Student: Which surface of the target, human lysosomal thioesterase PPT2, does this antibody Fv cover?

Target: SYKPVIVVHGLFDSSYSFRHLLEYINETHPGTVVTVLDLFDGRESLRPLWEQVQGFREAVVPIMAKAPQGVHLICYSQGGLVCRALLSVMDDHNVDSFISLSSPQMGQYGDTDYLKWLFPTSMRSNLYRICYSPWGQEFSICNYWHDPHHDDLYLNASSFLALINGERDHPNATVWRKNFLRVGHLVLIGGPDDGVITPWQSSFFGFYDANETVLEMEEQLVYLRDSFGLKTLLARGAIVRCPMAGISHTAWHSNRTLYETCIEPWLS

Starting design: VH: QVQLVQSGAEVKKPGSSVKVSCKASGGTFSNYAISWVRQAPGQGLEYLGYIIPEYGTANYNEKFKGRVTITADKSTSTAYMELSSLRSEDTAVYYCARGSKWFDSTPYYMDVWGQGTMVTVSS VL: DVVMTQSPLSLPVTLGQPASISCRSSQSLVHTDGNTYLYWFQQRPGQSPRRLIYKVSNRDSGVPDRFSGSGSGTDFTLKISRVEAEDVGVYYCMQGTYWPPTFGQGTKLEIK

Co-folded model of the target and the binder:
Amino acid sequence: SYKPVIVVHGLFDSSYSFRHLLEYINETHPGTVVTVLDLFDGRESLRPLWEQVQGFREAVVPIMAKAPQGVHLICYSQGGLVCRALLSVMDDHNVDSFISLSSPQMGQYGDTDYLKWLFPTSMRSNLYRICYSPWGQEFSICNYWHDPHHDDLYLNASSFLALINGERDHPNATVWRKNFLRVGHLVLIGGPDDGVITPWQSSFFGFYDANETVLEMEEQLVYLRDSFGLKTLLARGAIVRCPMAGISHTAWHSNRTLYETCIEPWLS
Amino acid sequence: QVQLVQSGAEVKKPGSSVKVSCKASGGTFSNYAISWVRQAPGQGLEYLGYIIPEYGTANYNEKFKGRVTITADKSTSTAYMELSSLRSEDTAVYYCARGSKWFDSTPYYMDVWGQGTMVTVSS
Amino acid sequence: DVVMTQSPLSLPVTLGQPASISCRSSQSLVHTDGNTYLYWFQQRPGQSPRRLIYKVSNRDSGVPDRFSGSGSGTDFTLKISRVEAEDVGVYYCMQGTYWPPTFGQGTKLEIK
Repeated sequence: SYKPVIVVHGLFDSSYSFRHLLEYINETHPGTVVTVLDLFDGRESLRPLWEQVQGFREAVVPIMAKAPQGVHLICYSQGGLVCRALLSVMDDHNVDSFISLSSPQMGQYGDTDYLKWLFPTSMRSNLYRICYSPWGQEFSICNYWHDPHHDDLYLNASSFLALINGERDHPNATVWRKNFLRVGHLVLIGGPDDGVITPWQSSFFGFYDANETVLEMEEQLVYLRDSFGLKTLLARGAIVRCPMAGISHTAWHSNRTLYETCIEPWLS
Repeated sequence: QVQLVQSGAEVKKPGSSVKVSCKASGGTFSNYAISWVRQAPGQGLEYLGYIIPEYGTANYNEKFKGRVTITADKSTSTAYMELSSLRSEDTAVYYCARGSKWFDSTPYYMDVWGQGTMVTVSS
Repeated sequence: DVVMTQSPLSLPVTLGQPASISCRSSQSLVHTDGNTYLYWFQQRPGQSPRRLIYKVSNRDSGVPDRFSGSGSGTDFTLKISRVEAEDVGVYYCMQGTYWPPTFGQGTKLEIK
């Protein structure tokens, strides 16, 4: 039989959004136990990401305990950051495939409808003034805001992304790296037509330099220093890249071709 | 330096299928997006879809979804486009084109083109 | 799909004179990353298309400086400062901001 699958949703999202993904899994892997975690739905997805990580941790523990052979994670958008933090903080996780579905793994530097709704007069060039304040860091979207033109503020103010990336010194860095490295596979999914994740290459651990030129994963300091294990995972053959054009941000979990190409092979 | 060489012209009957090949030489192939575009006689250009051979990821213009399949063979540096249920309006020159690397900020499109393959659909 | 509309569709020009081709999109081509993915292609008679301009105004390697692109939002222009005999062919704009990529109808440039 197949390993259980745990699904973690994204910003302003809920478990309802994944019904097509559930259908695809049932068709190709019948009998698989799939749990879509119904936590921090809708507006609750704006709570600080460390709060969300704690809540999701409490939810996954009994699922993992019932499946000693391992589980898979499918984590969408903001949910991919929650899941990566989970894998760092849990010394007892048994995750085989961590499937990151269009997640802003290296951060976000793009104007979105959600940002306009939250901060109507802001633009990506000035949002750092809000996000890199203690008040701003109480919002999840600011926890992974990554302004390439204010890197010093990012490194000092980020309460989440700079820490889980090992970009700022902290006492748990070695333990978090060790825990993350216990994952069997890291499956990175995203594409240029996403329309929300900016740069879209953030889903593959790429990001802007100061000139807004996208540097790929292997050019990032966090990779070169192996701060949280990316270089080790790549050398081990554990990183799977699955880029697909033509899929918008809300369609990643409802596209059959994407599922068959990028997700299905990793649901052993 | 990279060159894309396509298979020869084809004449097909309505309802049949055609498979056009696109072989890359003199450069790298697998980590680039390989696109397919067609041009009916005297008409403009129409995008069909792409593949990234390294990852086997392909997607298609919705207009052709269900009829077009794009594949690649990394070992021979060859991409293929297959169009099924052919109609007379599918008569066109079919081009393959190589874009930027998949990871580029503008990964799309089409700085090196093949010579084109004429596909004629007639009864 | 984003509709790309070119004008004129036929452009007879005297050698050495300037030429200008307009391209309009049905919606803004400004991506959330701030870039505008608007391209120009040239197709000489009997040949495959050749990319001339990427991201509105950037010339590809080997493209003469008499070709220039400009525009923003929904309105774009390709200019040839002095038309030469080798410039004869059909010119296409294309947008790459929204899936699927879409082309304008083409502008046939001819020497009078």

Tutor: Mainly the target's Pro192 to Phe204, Val214 to Glu216, and Arg241 to Gly246. HC and LC mark the binder's heavy and light chains, each numbered sequentially. However believable, these structures and outcomes are computed, not measured.

Student: The first trial takes HC Tyr108 to Glu, LC His31 to Ser and LC Trp99 to Phe. Would binding remain the same?

Tutor: Tyr108 contacts target Pro192 and hydrogen-bonds to Asp193, His31 grazes Pro192, and Trp99 rests against target Asp193, Ala245 and Gly246. No, predicted binding decreases greatly, so the start remains our reference, the best design so far. No reliable pose emerges. Lost aromatic surface and repulsion between Glu and Asp193 are possible causes, but the replacements cannot be judged separately.

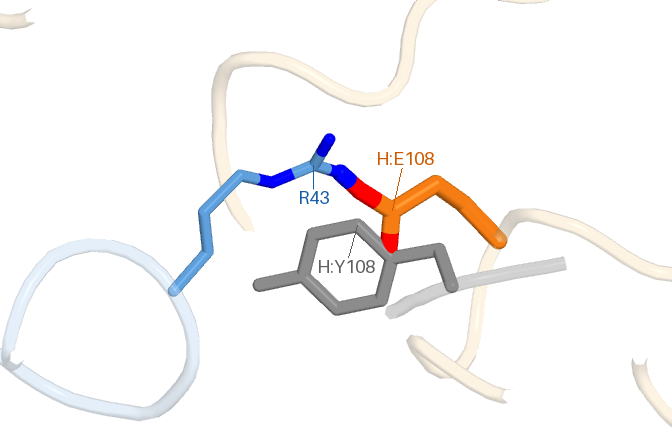
HC Tyr108 to Glu near target Arg43, with the old binder overlaid on the new pose, old side chain gray, new orange and target blue. Only one of the repeated predictions is pictured each time, with dashes for its possible hydrogen bonds; the text follows the consensus of the predictions, so the two can differ.

Student: In what direction, if any, would HC Ala33 to Tyr, LC His31 to Arg and LC Thr32 to Phe move binding?

Tutor: Ala33 has no stable contact, His31 grazes target Pro192, and Thr32 hydrogen-bonds to target Thr198. Sharply upward, by prediction, making this the reference. Tyr33 meets target Ala245, Phe32 covers target Gly195, and Arg31 bonds to Pro192's backbone and forms a salt bridge with target Asp193. Charge pairing and added packing may both contribute.

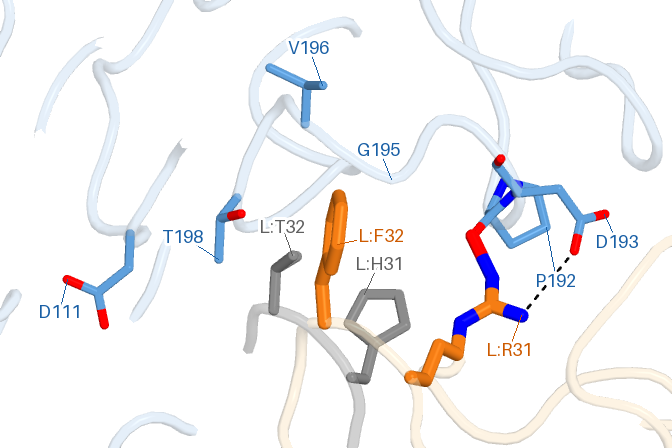
LC Thr32 to Phe and His31 to Arg, with target Pro192, Asp193, Gly195 and Thr198.

Student: Are HC Asn31 to Thr, LC Phe32 to Tyr and LC Asp33 to Thr likely to make it stickier?

Tutor: Only Phe32 has a steady partner, target Gly195. No, it is predicted to be slightly less sticky. Tyr32 bonds instead to the backbone of target Asp111 and Thr112, Thr33 brushes target Thr198, and Thr31 stays free. Leaving Gly195 may cost more than those bonds repay.

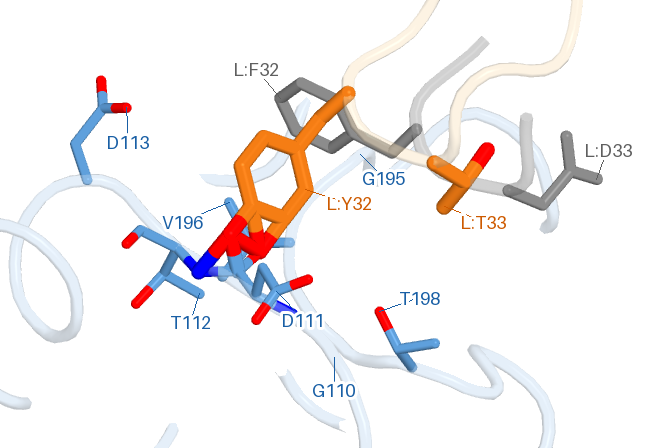
LC Phe32 to Tyr and Asp33 to Thr, with target Asp111, Thr112, Gly195 and Thr198.

Student: With HC Asn31 to Thr, LC Phe32 to Tyr and LC Asp33 to Glu, is binding tighter or looser?

Tutor: Again, only Phe32 starts in contact, at target Gly195. Neither; modelled binding about matches the reference, which stays. Tyr32 keeps Gly195 and hydrogen-bonds to target Val196, Ile197 and Thr198, which Glu33 skims. The new bonds may merely offset those lost to water.

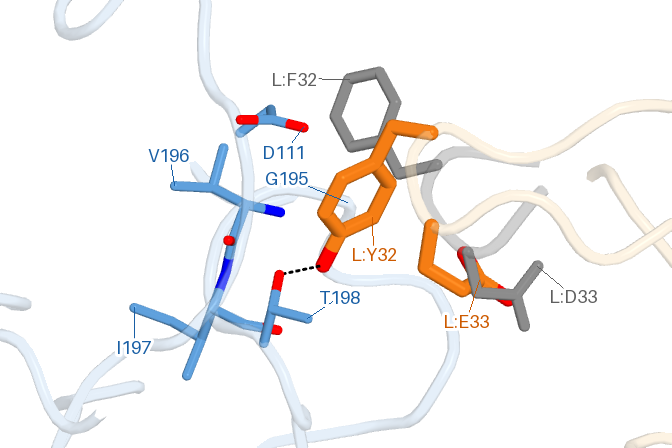
LC Phe32 to Tyr and Asp33 to Glu, with target Gly195 through Thr198.

Student: If LC Phe32 to Tyr and Asp33 to Thr were the only differences, would binding hold?

Tutor: Phe32 lies on target Gly195, while Asp33 is unengaged. No, predicted binding plainly decreases. Tyr32 turns toward target Asp111, Thr112 and Asp113. Both trials pairing it with Thr33 lose Gly195, suggesting that this combination steers the ring unfavorably.

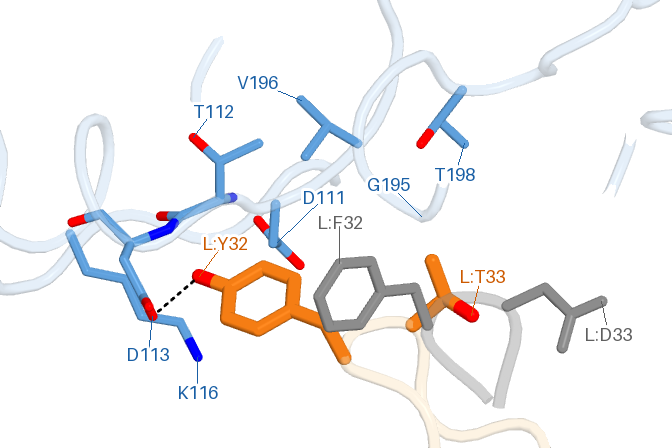
LC Phe32 to Tyr and Asp33 to Thr, with target Asp111, Thr112, Asp113 and Gly195.

Student: Which way would LC Val30 to Leu and Tyr98 to Lys move binding?

Tutor: Neither original residue consistently touches the target. Slightly upward in the prediction, so both replacements enter the reference. The new residues also lack steady contacts, leaving the gain unexplained.

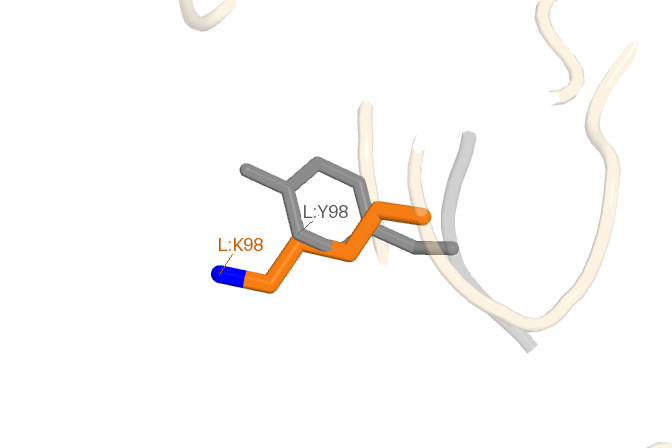
LC Tyr98 to Lys, with no target residue near enough to draw.

Student: Would HC Asn59 to Glu and Phe103 to Leu make it stickier?

Tutor: Asn59 bonds to target Ala245's backbone; Phe103 spans target Gln201, Val214, Leu215 and Glu216. No, it is expected to be less sticky. Glu59 trades that bond for one to target Asn255. Leu103 gains target Trp200 and Phe204 but loses Val214 and Leu215, while HC Trp102 loses Trp200. Either replacement could be disturbing the fit.

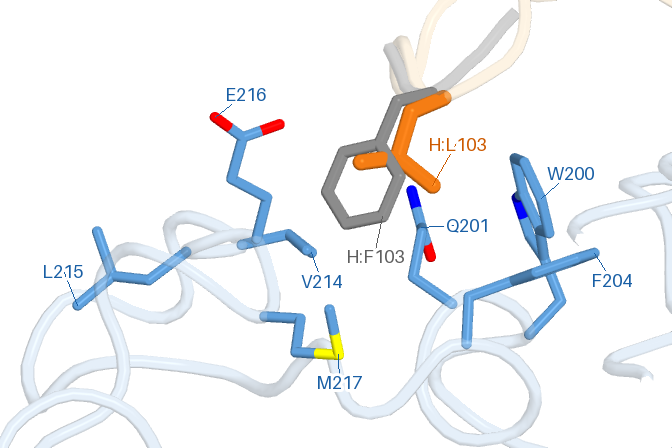
HC Phe103 to Leu, with target Trp200, Gln201, Phe204 and Val214 through Glu216.

Student: Do LC Leu30 to Val and Phe32 to Tyr tighten or loosen binding?

Tutor: Leu30 has no lasting contact; Phe32 now touches target Asp111 and Gly195. Neither; predicted binding is similar, and the reference stands. Tyr32 keeps both and adds target Thr112 and Val196, so either ring seems acceptable here.

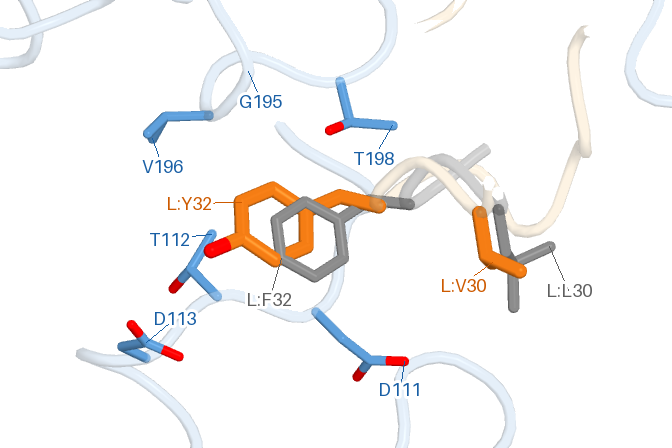
LC Phe32 to Tyr and Leu30 to Val, with target Asp111, Thr112, Gly195 and Val196.

Student: Would binding remain the same with LC Leu30 to Val and Asp33 to Thr?

Tutor: Leu30 is unengaged, and Asp33's backbone currently bonds to target Arg124. Yes, computed binding is about the same, and neither is kept. Thr33 only brushes target Arg124 and Thr198, but LC Phe32 packs more widely, perhaps compensating. Thr33 thus appears tolerable beside Phe.

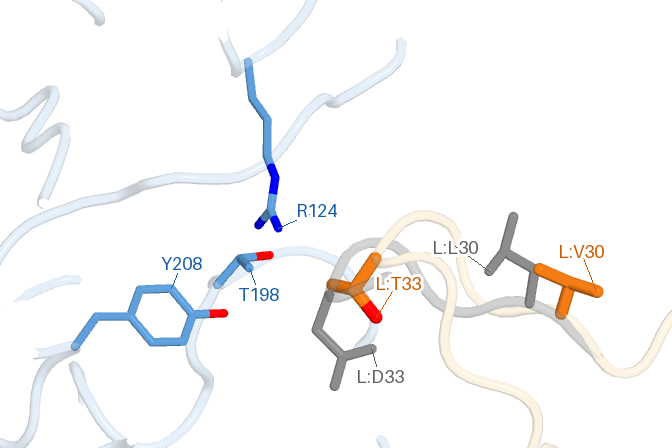
LC Asp33 to Thr and Leu30 to Val, with target Arg124, Thr198 and Tyr208.

Student: Where would HC Tyr50 to Ile, LC Leu30 to Val and LC Phe32 to Tyr take binding?

Tutor: Tyr50 presses on target Ala245 and bonds to its backbone, Leu30 is free, and Phe32 touches target Asp111 and Gly195. Slightly upward, as modelled, giving a new reference. Ile50 still touches Ala245, HC Asn59 gains a bond to target Gly246's backbone, and Tyr32 covers target Gly195 and Thr198 while bonding to Ile197's backbone. The LC pair alone is neutral, which points to Ile50; its smaller size may let neighbors settle.

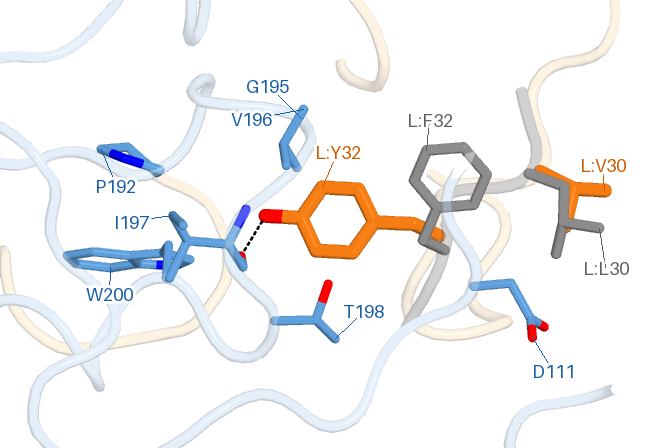
LC Phe32 to Tyr and Leu30 to Val, with target Gly195, Ile197 and Thr198.

Student: Is it likely stickier with HC Asn31 to Thr, LC Asp33 to Glu and LC Lys98 to Arg?

Tutor: Asp33 skims target Arg124 and Tyr208; the others lack regular partners. No, predicted binding is essentially unchanged, as is the reference. Glu33 also touches only lightly, and the other two stay unengaged. These replacements preserve charge and probably sit too peripherally to matter.

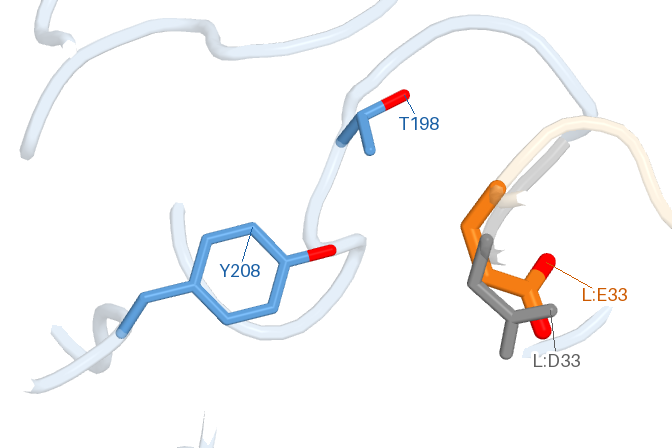
LC Asp33 to Glu, with target Thr198 and Tyr208.

Student: Is binding tighter or looser with HC Lys101 to Arg and LC Val30 to Leu?

Tutor: Both start without stable contacts. It is predicted to bind about as well, so the reference holds. Arg101 forms a salt bridge with target Glu216, while LC Arg31 loses its bridge to target Asp193. These might cancel, or both might be worth little.

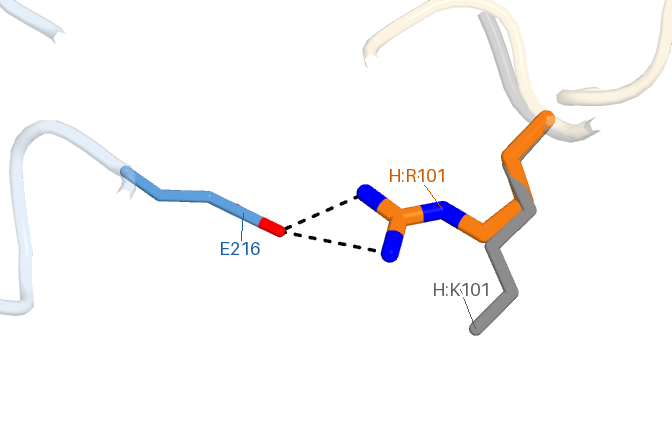
HC Lys101 to Arg, with target Glu216.

Student: If only HC Ser105 to His and LC Arg31 to Tyr differed, would binding stay level?

Tutor: Ser105 grazes target Trp200 and Gln201; Arg31 engages target Pro192 and Asp193. Yes, roughly level in the model, and neither is adopted. His105 remains marginal. Tyr31 loses the salt bridge but bonds to the backbone of target Pro192 and Gly195, suggesting that positive charge is replaceable here.

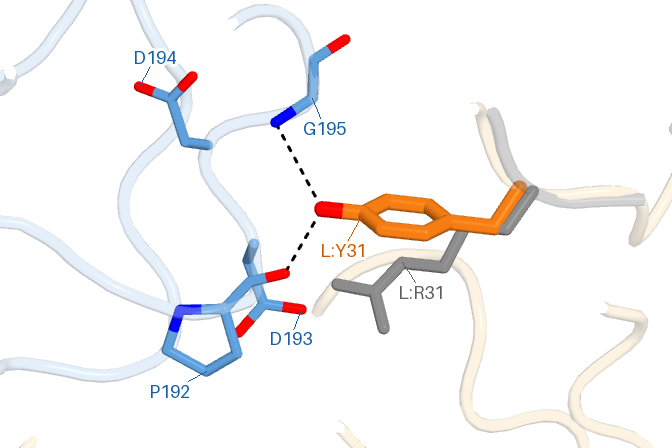
LC Arg31 to Tyr, with target Pro192, Asp193 and Gly195.

Student: In what direction would HC Asn31 to Thr, HC Lys101 to Arg and LC Lys55 to Glu move binding?

Tutor: None starts with a steady target partner. Predicted binding stays put, and so does the reference. Only Arg101 gains one, again target Glu216. That bridge twice brings no evident benefit, perhaps because water competes for the charges.

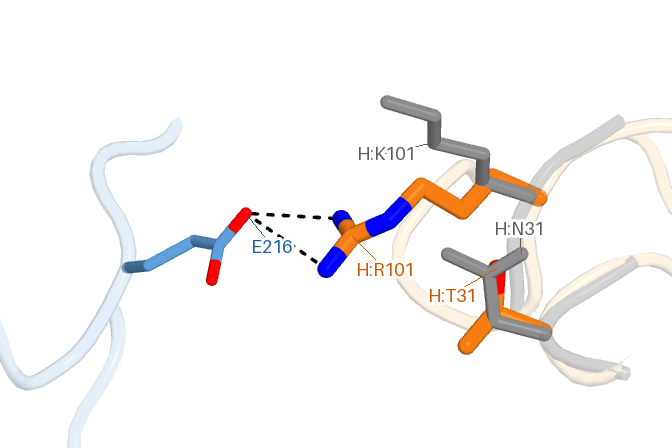
HC Lys101 to Arg and Asn31 to Thr, with target Glu216.

Student: Would HC Asn31 to Thr, HC Gly56 to Ser and LC Val30 to Leu make it stickier?

Tutor: Only Gly56 reaches the target, faintly, at Thr261. No, expected binding is about unchanged, and none is retained. Ser56 touches just as faintly and the others stay free, so they probably add little useful surface.

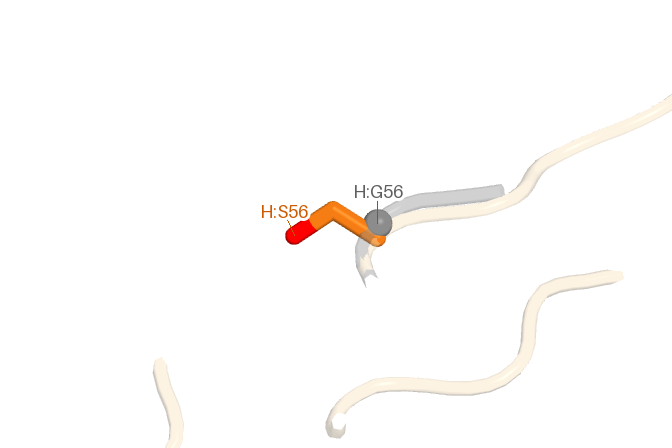
HC Gly56 to Ser, with no target residue close enough to show.

Student: Which design comes out best overall?

Tutor: The one carrying HC Tyr33 and Ile50 with LC Arg31, Tyr32 and Lys98. It has a confidently modelled interface and is predicted to bind far better than the start.

Final design: VH: QVQLVQSGAEVKKPGSSVKVSCKASGGTFSNYYISWVRQAPGQGLEYLGIIIPEYGTANYNEKFKGRVTITADKSTSTAYMELSSLRSEDTAVYYCARGSKWFDSTPYYMDVWGQGTMVTVSS VL: DVVMTQSPLSLPVTLGQPASISCRSSQSLVRYDGNTYLYWFQQRPGQSPRRLIYKVSNRDSGVPDRFSGSGSGTDFTLKISRVEAEDVGVYYCMQGTKWPPTFGQGTKLEIK

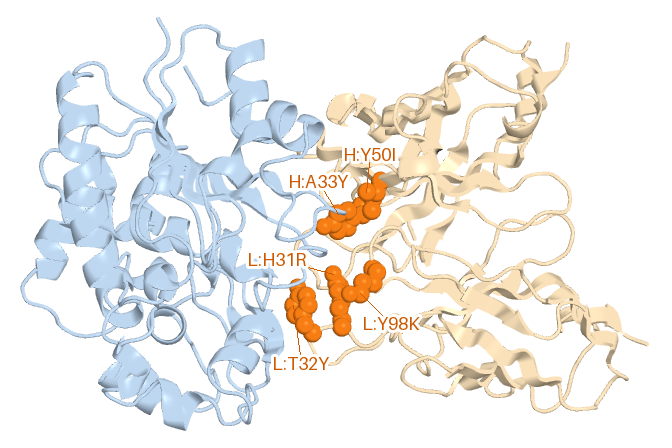
The final complex, target pale blue and binder pale orange, with side chains differing from the start as orange spheres.

Student: What does this target want from a binder?

Tutor: The predictions favor aromatic packing combined with hydrogen bonds to the target's backbone. HC Trp102 covers target Trp200, Phe204, Arg241 and Pro243, while HC Phe103 reaches Val214 through Glu216. HC Ile52, Tyr55 and Thr57 surround Pro243, though they and Trp102 are never varied. Near target Ala245, the preference is for compact, nonpolar Ile at HC 50 beside hydrogen-bonding Asn59.

Along the target loop from Pro192 to Thr198, the favored designs have a long hydrogen-bond donor at LC 31, Arg or Tyr, and an aromatic ring at LC 32 resting on Gly195. The largest gain comes from changing those two positions together with HC Ala33 to Tyr.

The predictions discourage pairing LC Tyr32 with Thr33 and, on evidence from combined replacements, giving up HC Asn59, Phe103, Tyr108 or LC Trp99. Extra salt bridges and conservative swaps at the rim offer little predicted gain.